Designing a minibinder against Endophilin-A

A phenylalanine on one helix of the target lay at the centre of the starting site, in a largely nonpolar strip with acidic residues near one end. The target was Endophilin-A from Protostomia, and the binder was a helical miniprotein of 64 residues. All structures and binding outcomes described here were computed, and none was measured.

Target sequence: MAFAGLKKQINKCNQYMTEKMGGAEGTKLDVDFVDMERKTDVTYELVEELQLKTKEYLQPNPTARAKMAAVKGISKLSGQAKASTYPQPEGTLGECMVLYGKKLGDDSYFGQALFEMGEAMKQMADVKYSLDDNTKQNFLEPLHHLQTKDLKEVMHHRKKLQGRRLDFDCKRRKQAKDSHSKTTSEFVHLSF

Starting binder sequence: SIAEFLRAVIEFNDSEIAELEEEGEEAGDGEDPLIAKIRRIEIRLLQIINNFLRTLLDYVEAVE

The starting binder met the target through its second helix. Binder I48 and F52 flanked the central phenylalanine, target F139. Toward one end, binder I41, R44 and L45 gathered around target L146, while binder K37 formed salt bridges with target D150 and E153. Toward the other, binder T55, Y59, A62 and V63 covered the target from M124 to N134. Each trial applied its mutations to the incumbent, the best design up to that point, and was judged against it.

Trial 1 combined I41L, F52I and Y59W, and predicted binding afterwards was greatly reduced. All three positions lay on the binder's second helix, where I41 had packed against target L146, D150, L151 and V154, F52 against target T135 and F139, and Y59 against target V127 and L131. The replacements stayed hydrophobic but changed shape, which may have spoiled the fit. The variant could not be placed reliably on the target, and no single mutation could be blamed.

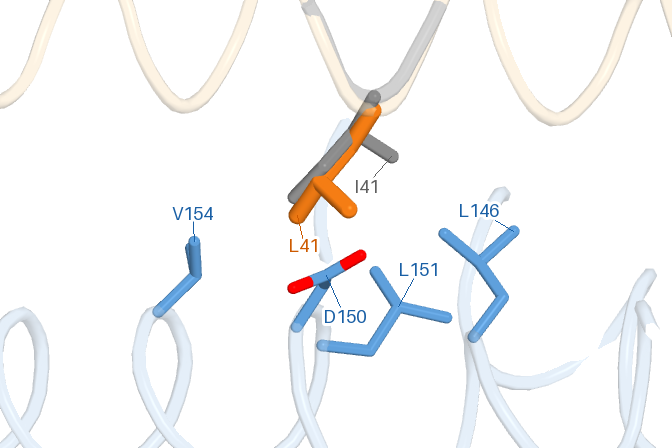
I41L is overlaid on the earlier pose, with the old side chain in gray, the new one in orange, and target L146, D150, L151 and V154 in blue. These views use one predicted model apiece and draw its polar contacts as dashes; the text counts only contacts that most of the models share.

When I38L, I48T and L56D were applied in trial 2, predicted binding went down. Binder I38 had rested on target M36, and binder I48 on target F139, P142 and L143, while binder L56 had only grazed target Y57 and L131. No dependable pose emerged. A small polar threonine would plausibly cover the nonpolar centre less well than isoleucine, although its effect was not isolated.

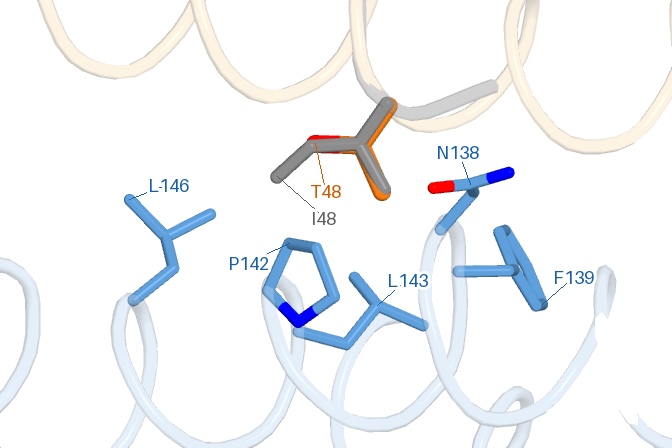
I48T is overlaid on the earlier pose beside target N138, F139, P142, L143 and L146.

The mutation in trial 3 was F52A, and the computed verdict was that it destabilized binding. Alanine removed the ring that had lain against target T135 and F139, and the binder's placement became uncertain. The starting design apparently drew some support from that ring.

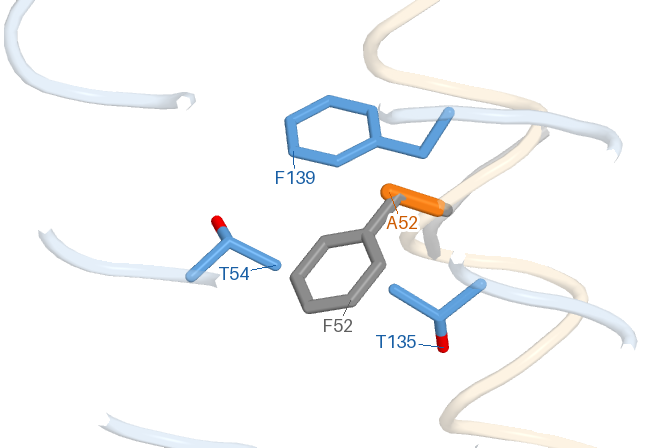
F52A is overlaid on the earlier pose beside target T54, T135 and F139.

In trial 4 the binder was altered by K37N, I49V and F52Y, and its predicted grip on the target loosened. Asparagine lacked the charge with which binder K37 had paired with target D150 and E153. Binder I49 had only brushed target F139, and tyrosine added a hydroxyl to the ring at binder position 52. Either the lost charge or the added polar group could have hurt, but there was no trustworthy pose to distinguish them.

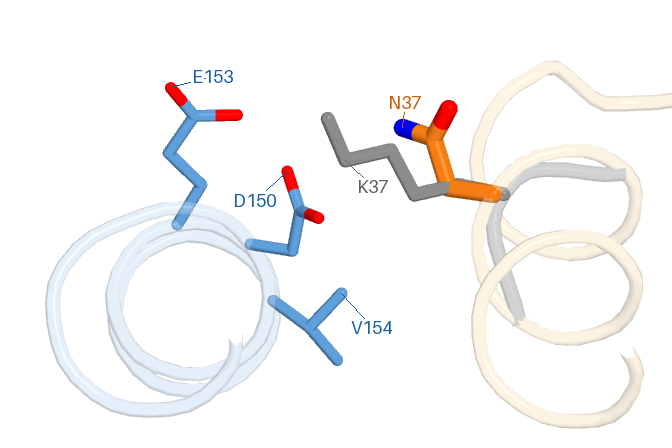
K37N is overlaid on the earlier pose beside target D150, E153 and V154.

Against the incumbent, the K37R, I48M and F52R variant of trial 5 lost heavily on predicted affinity. K37R kept a positive charge for target D150 and E153, but the other mutations replaced the binder side chains that had flanked target F139. A charged arginine beside that nonpolar surface was a likely liability, though the variant gave no reliable pose in which to check this.

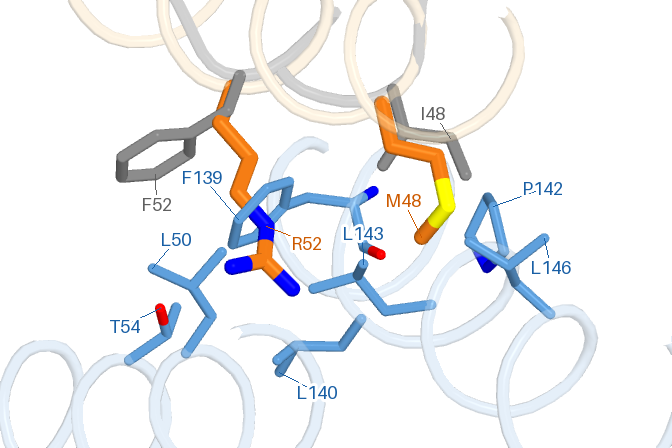
I48M and F52R are overlaid on the earlier pose among target L50, T54, F139, L140, P142, L143 and L146.

In the R44L variant of trial 6, predicted recognition of the target was about equal to the incumbent's. Leucine kept the arginine's contact with target L146 and also reached target D150, while binder K37 lost its salt bridges to target D150 and E153. The gain and loss may have cancelled. The starting design remained the incumbent.

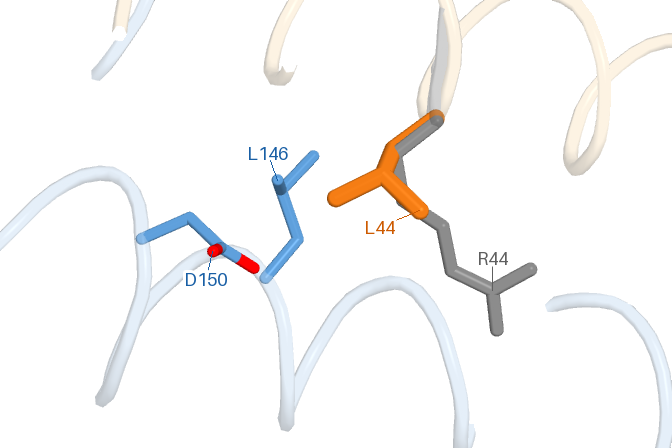
R44L is shown beside target L146 and D150, with the old binder overlaid on the new pose.

Trial 7 introduced L56Q, and predicted binding afterwards was improved. The leucine, late in the binder's second helix, had made only glancing contact with target Y57 and L131. Glutamine formed a hydrogen bond to target Y57, and binder L45 gained packing against target V47. A tyrosine offers a polar hydroxyl as well as a ring, so an amide probably made better use of this position than a loosely fitting leucine. L56Q was carried forward.

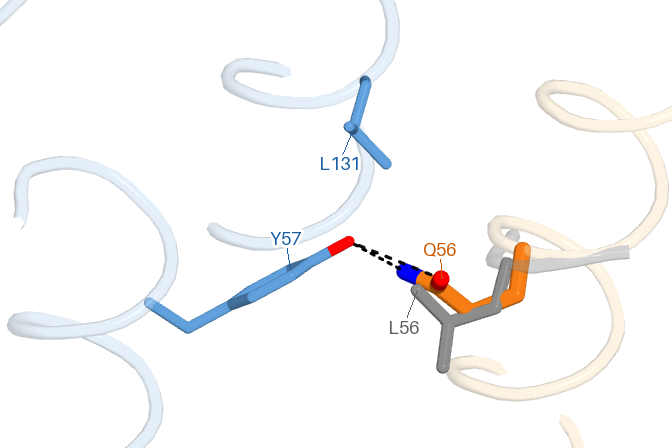
L56Q is shown beside target Y57 and L131.

When F5R, I49T and F52G were applied in trial 8, predicted binding went up. Position 5, on the binder's first helix, had no lasting target contact before or after, and position 49 skimmed target F139 in both designs. Glycine gave up the ring's packing on target T135 and F139, keeping just a slight touch on the latter. Binder Q56 now packed against target Y57, while binder L45 left target V47.

These contacts did not explain why losing the ring was acceptable here when F52A had been harmful. The presence of binder Q56, the accompanying mutations or a closer approach allowed by glycine could each have mattered. All three mutations were kept, with no way to credit one alone.

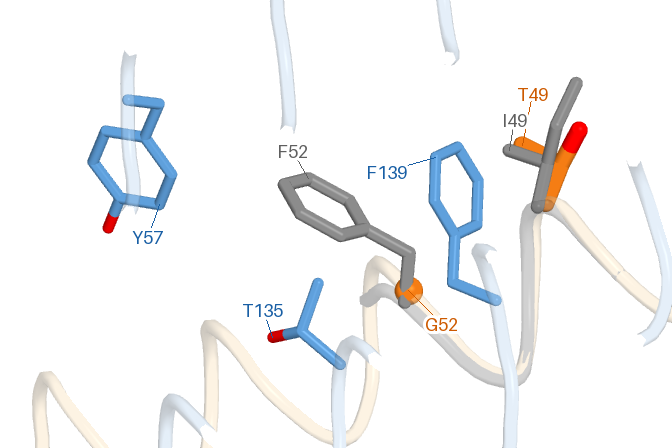
F52G and I49T are shown beside target Y57, T135 and F139.

The mutation in trial 9 was E19R, and the computed verdict was that it stabilized binding. The glutamate, on the binder's first helix, had made no persistent contact, and the arginine just reached target M1. Elsewhere, binder E42 gained packing on target K7 and binder I48 on target L146, while binder L34 left target V154 and binder K37 lost its packing and salt bridge with target D150. The arginine's own contact seemed too light to account for the gain, so it may have acted by favoring engagement of the target's N-terminal segment. E19R joined the incumbent.

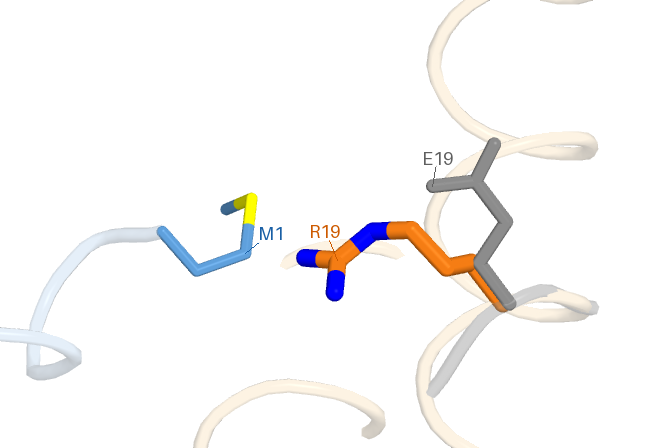
E19R is shown beside target M1, with the old binder overlaid on the new pose.

In trial 10 the binder was altered by E42I, and its predicted grip loosened. In the incumbent, E42 on the binder's second helix had hydrogen-bonded to the backbone of target F3 and A4, packed against target F3 and K7, and formed a salt bridge with that lysine. A carboxylate suits the start of a helix, where backbone NH groups lack partners. Isoleucine could offer none of this polar chemistry and found no stable contact. The pose shifted, breaking the salt bridge from binder E23 to target K7 and the hydrogen bond from binder D32 to target N14, and parting binder L34 from target I10.

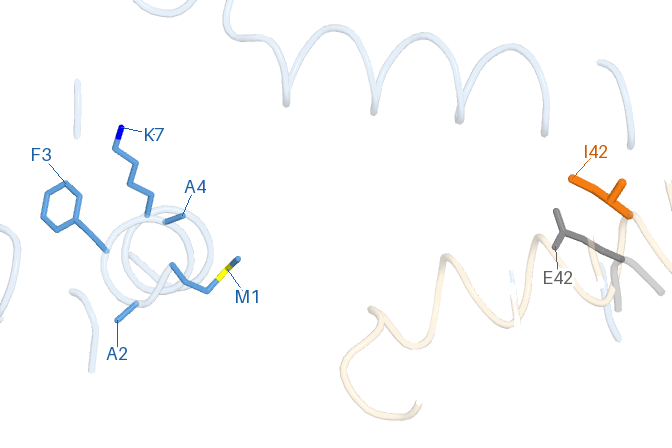
E42I is shown beside target M1, A2, F3, A4 and K7.

Against the incumbent, the I35T and I38L variant of trial 11 lost on predicted affinity. Early in the second helix, binder I35 had packed against target K7, I10 and N11, and binder I38 against target F3, L6 and K7. The threonine made no lasting contact, and the leucine settled on target V154 instead. The pose moved, and binder E23, D32 and L34 lost the same contacts as in trial 10. One or both isoleucines probably helped hold the target's N-terminal helix against the binder.

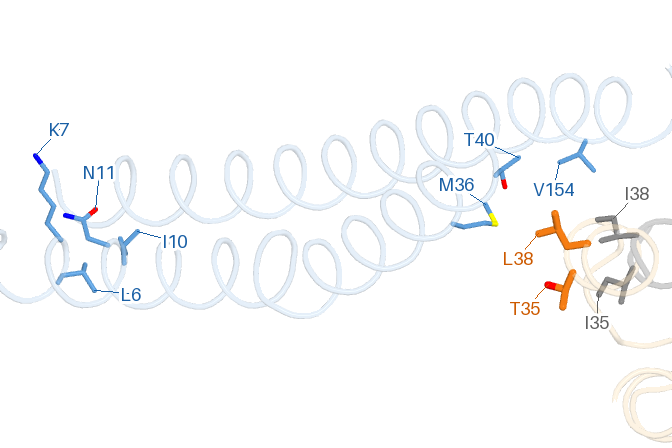
I38L and I35T are shown among target L6, K7, I10, N11, M36, T40 and V154.

In the I38P and T55V variant of trial 12, predicted recognition of the target was far poorer than the incumbent's. Valine kept the threonine's packing on target N134 and T135. Proline lost the isoleucine's hold on target F3, L6 and K7, and binder E23, D32 and L34 again came away from the target's N-terminal helix. Because proline also disrupts helical hydrogen bonding, it was the likelier cause, although it was not tested alone.

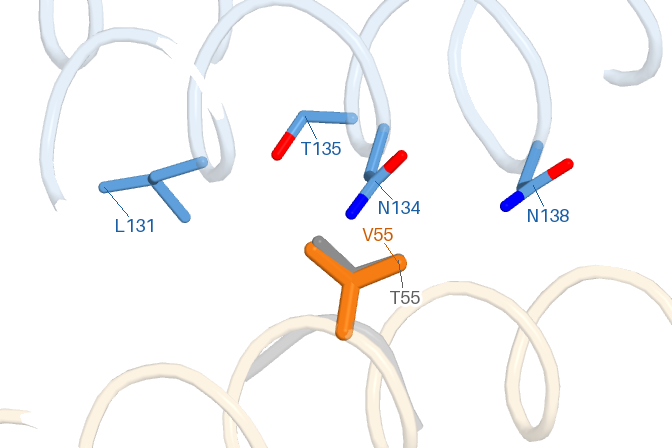
T55V is shown beside target L131, N134, T135 and N138.

Trial 13 introduced E42A, and predicted binding afterwards was reduced. Alanine still touched target F3 but lost the backbone hydrogen bonds and the salt bridge to target K7. Binder I38 also left target F3 and picked up target V154. Since both a small and a bulky nonpolar replacement had fared worse, the value of binder E42 appeared to lie in its carboxylate.

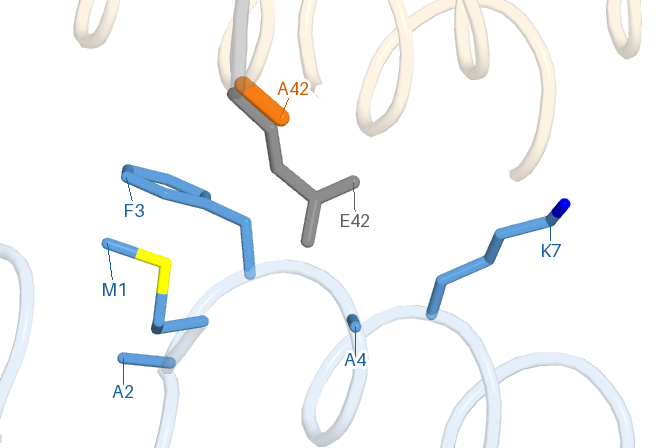
E42A is shown beside target M1, A2, F3, A4 and K7.

When T55A and V63L were applied in trial 14, predicted binding went up. Alanine kept the threonine's contact with target N134 but dropped target T135. Near the binder's C-terminus, valine had packed on target M124, whereas leucine only grazed target V127. These lighter contacts did not explain the gain. Both mutations replaced β-branched residues with better helix formers, which may have steadied the second helix. They were carried forward together.

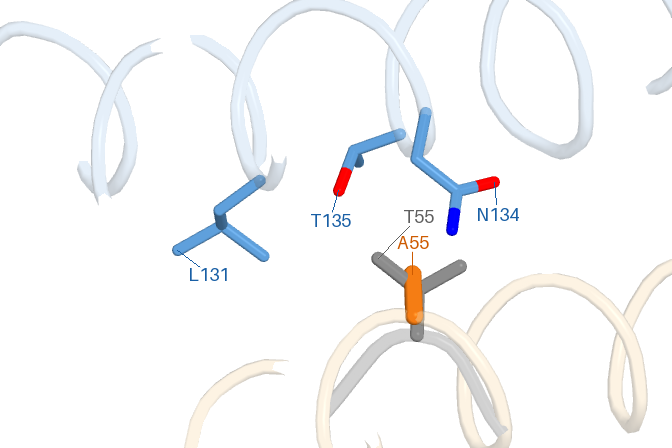
T55A is shown beside target L131, N134 and T135.

The mutation in trial 15 was I41R, and the computed verdict was that it destabilized binding. Isoleucine had packed against target D150, and arginine formed a salt bridge with it. Binder L45 gained target L146, but binder L20 left target M1, binder D32 lost its hydrogen bond to target N14, and binder E42 lost its bond to the backbone of target F3. The new charge pair apparently did not repay the disturbance around the target's N-terminus.

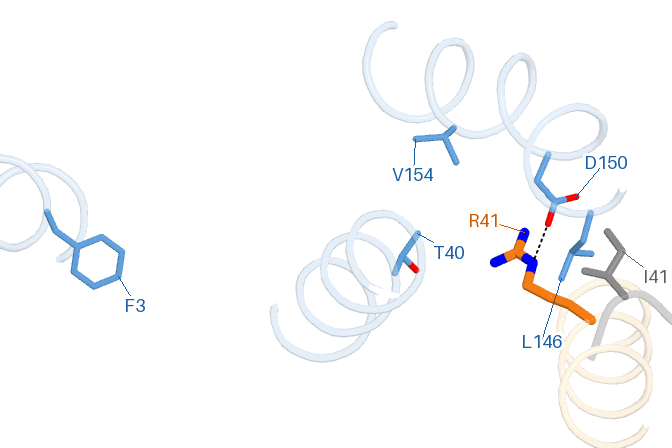
I41R is shown among target F3, T40, L146, D150 and V154.

In trial 16 the binder was altered by I38L and Q56L, and its predicted grip loosened greatly. Binder L38 kept target F3 but exchanged target L6 and K7 for V154. Restoring leucine at binder position 56 removed the hydrogen bond to target Y57 and left only faint contact with target Y57 and L131. Binder L20 also left target M1, and binder E42 lost its bond to the backbone of target A4. The result agreed with trial 7 on the value of glutamine, though each mutation's share was unknown.

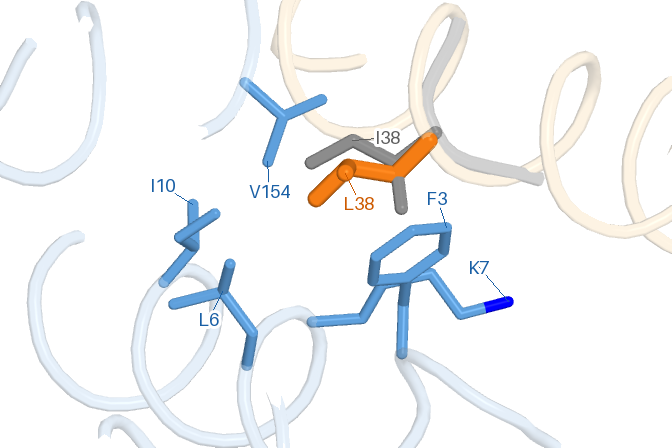
I38L is shown among target F3, L6, K7, I10 and V154.

The best design overall came from trial 14. It carried F5R, E19R, I49T, F52G, T55A, L56Q and V63L, had a confidently modelled interface, and was predicted to bind far better than the starting design.

Final binder sequence: SIAERLRAVIEFNDSEIARLEEEGEEAGDGEDPLIAKIRRIEIRLLQITNNGLRAQLDYVEALE

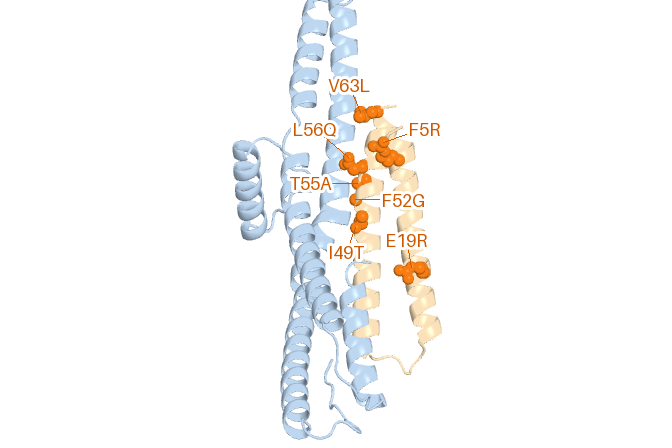
The whole final complex is shown with the target in pale blue, the binder in pale orange, and the side chains that differ from the start as orange spheres.

The predictions favored a binder that covered the central strip and also held the target's N-terminal segment. Along the strip, hydrophobic binder I48 covered target F139, P142, L143 and L146, and aromatic binder Y59 lay on target V127, K128 and L131. Binder N51 hydrogen-bonded to the backbone of target N138, and binder K37 paired with target E153, although none of these positions was tested alone. At the N-terminal segment, binder I35 and I38 supplied nonpolar packing, while binder E23 and D32 met target K7 and N14.

Single mutations gave the clearest preferences in the binder: glutamine at 56 for target Y57, glutamate at 42 for target K7 and the nearby backbone, arginine over glutamate at 19, and isoleucine over arginine at 41. Small residues were acceptable at 52 and 55 in the later designs, though alanine at 52 had hurt the starting one. The predictions argued against nonpolar residues at 42, against leucine or proline at 38 (tried only alongside other mutations), and against gaining a salt bridge at the expense of contacts with the target's N-terminal segment.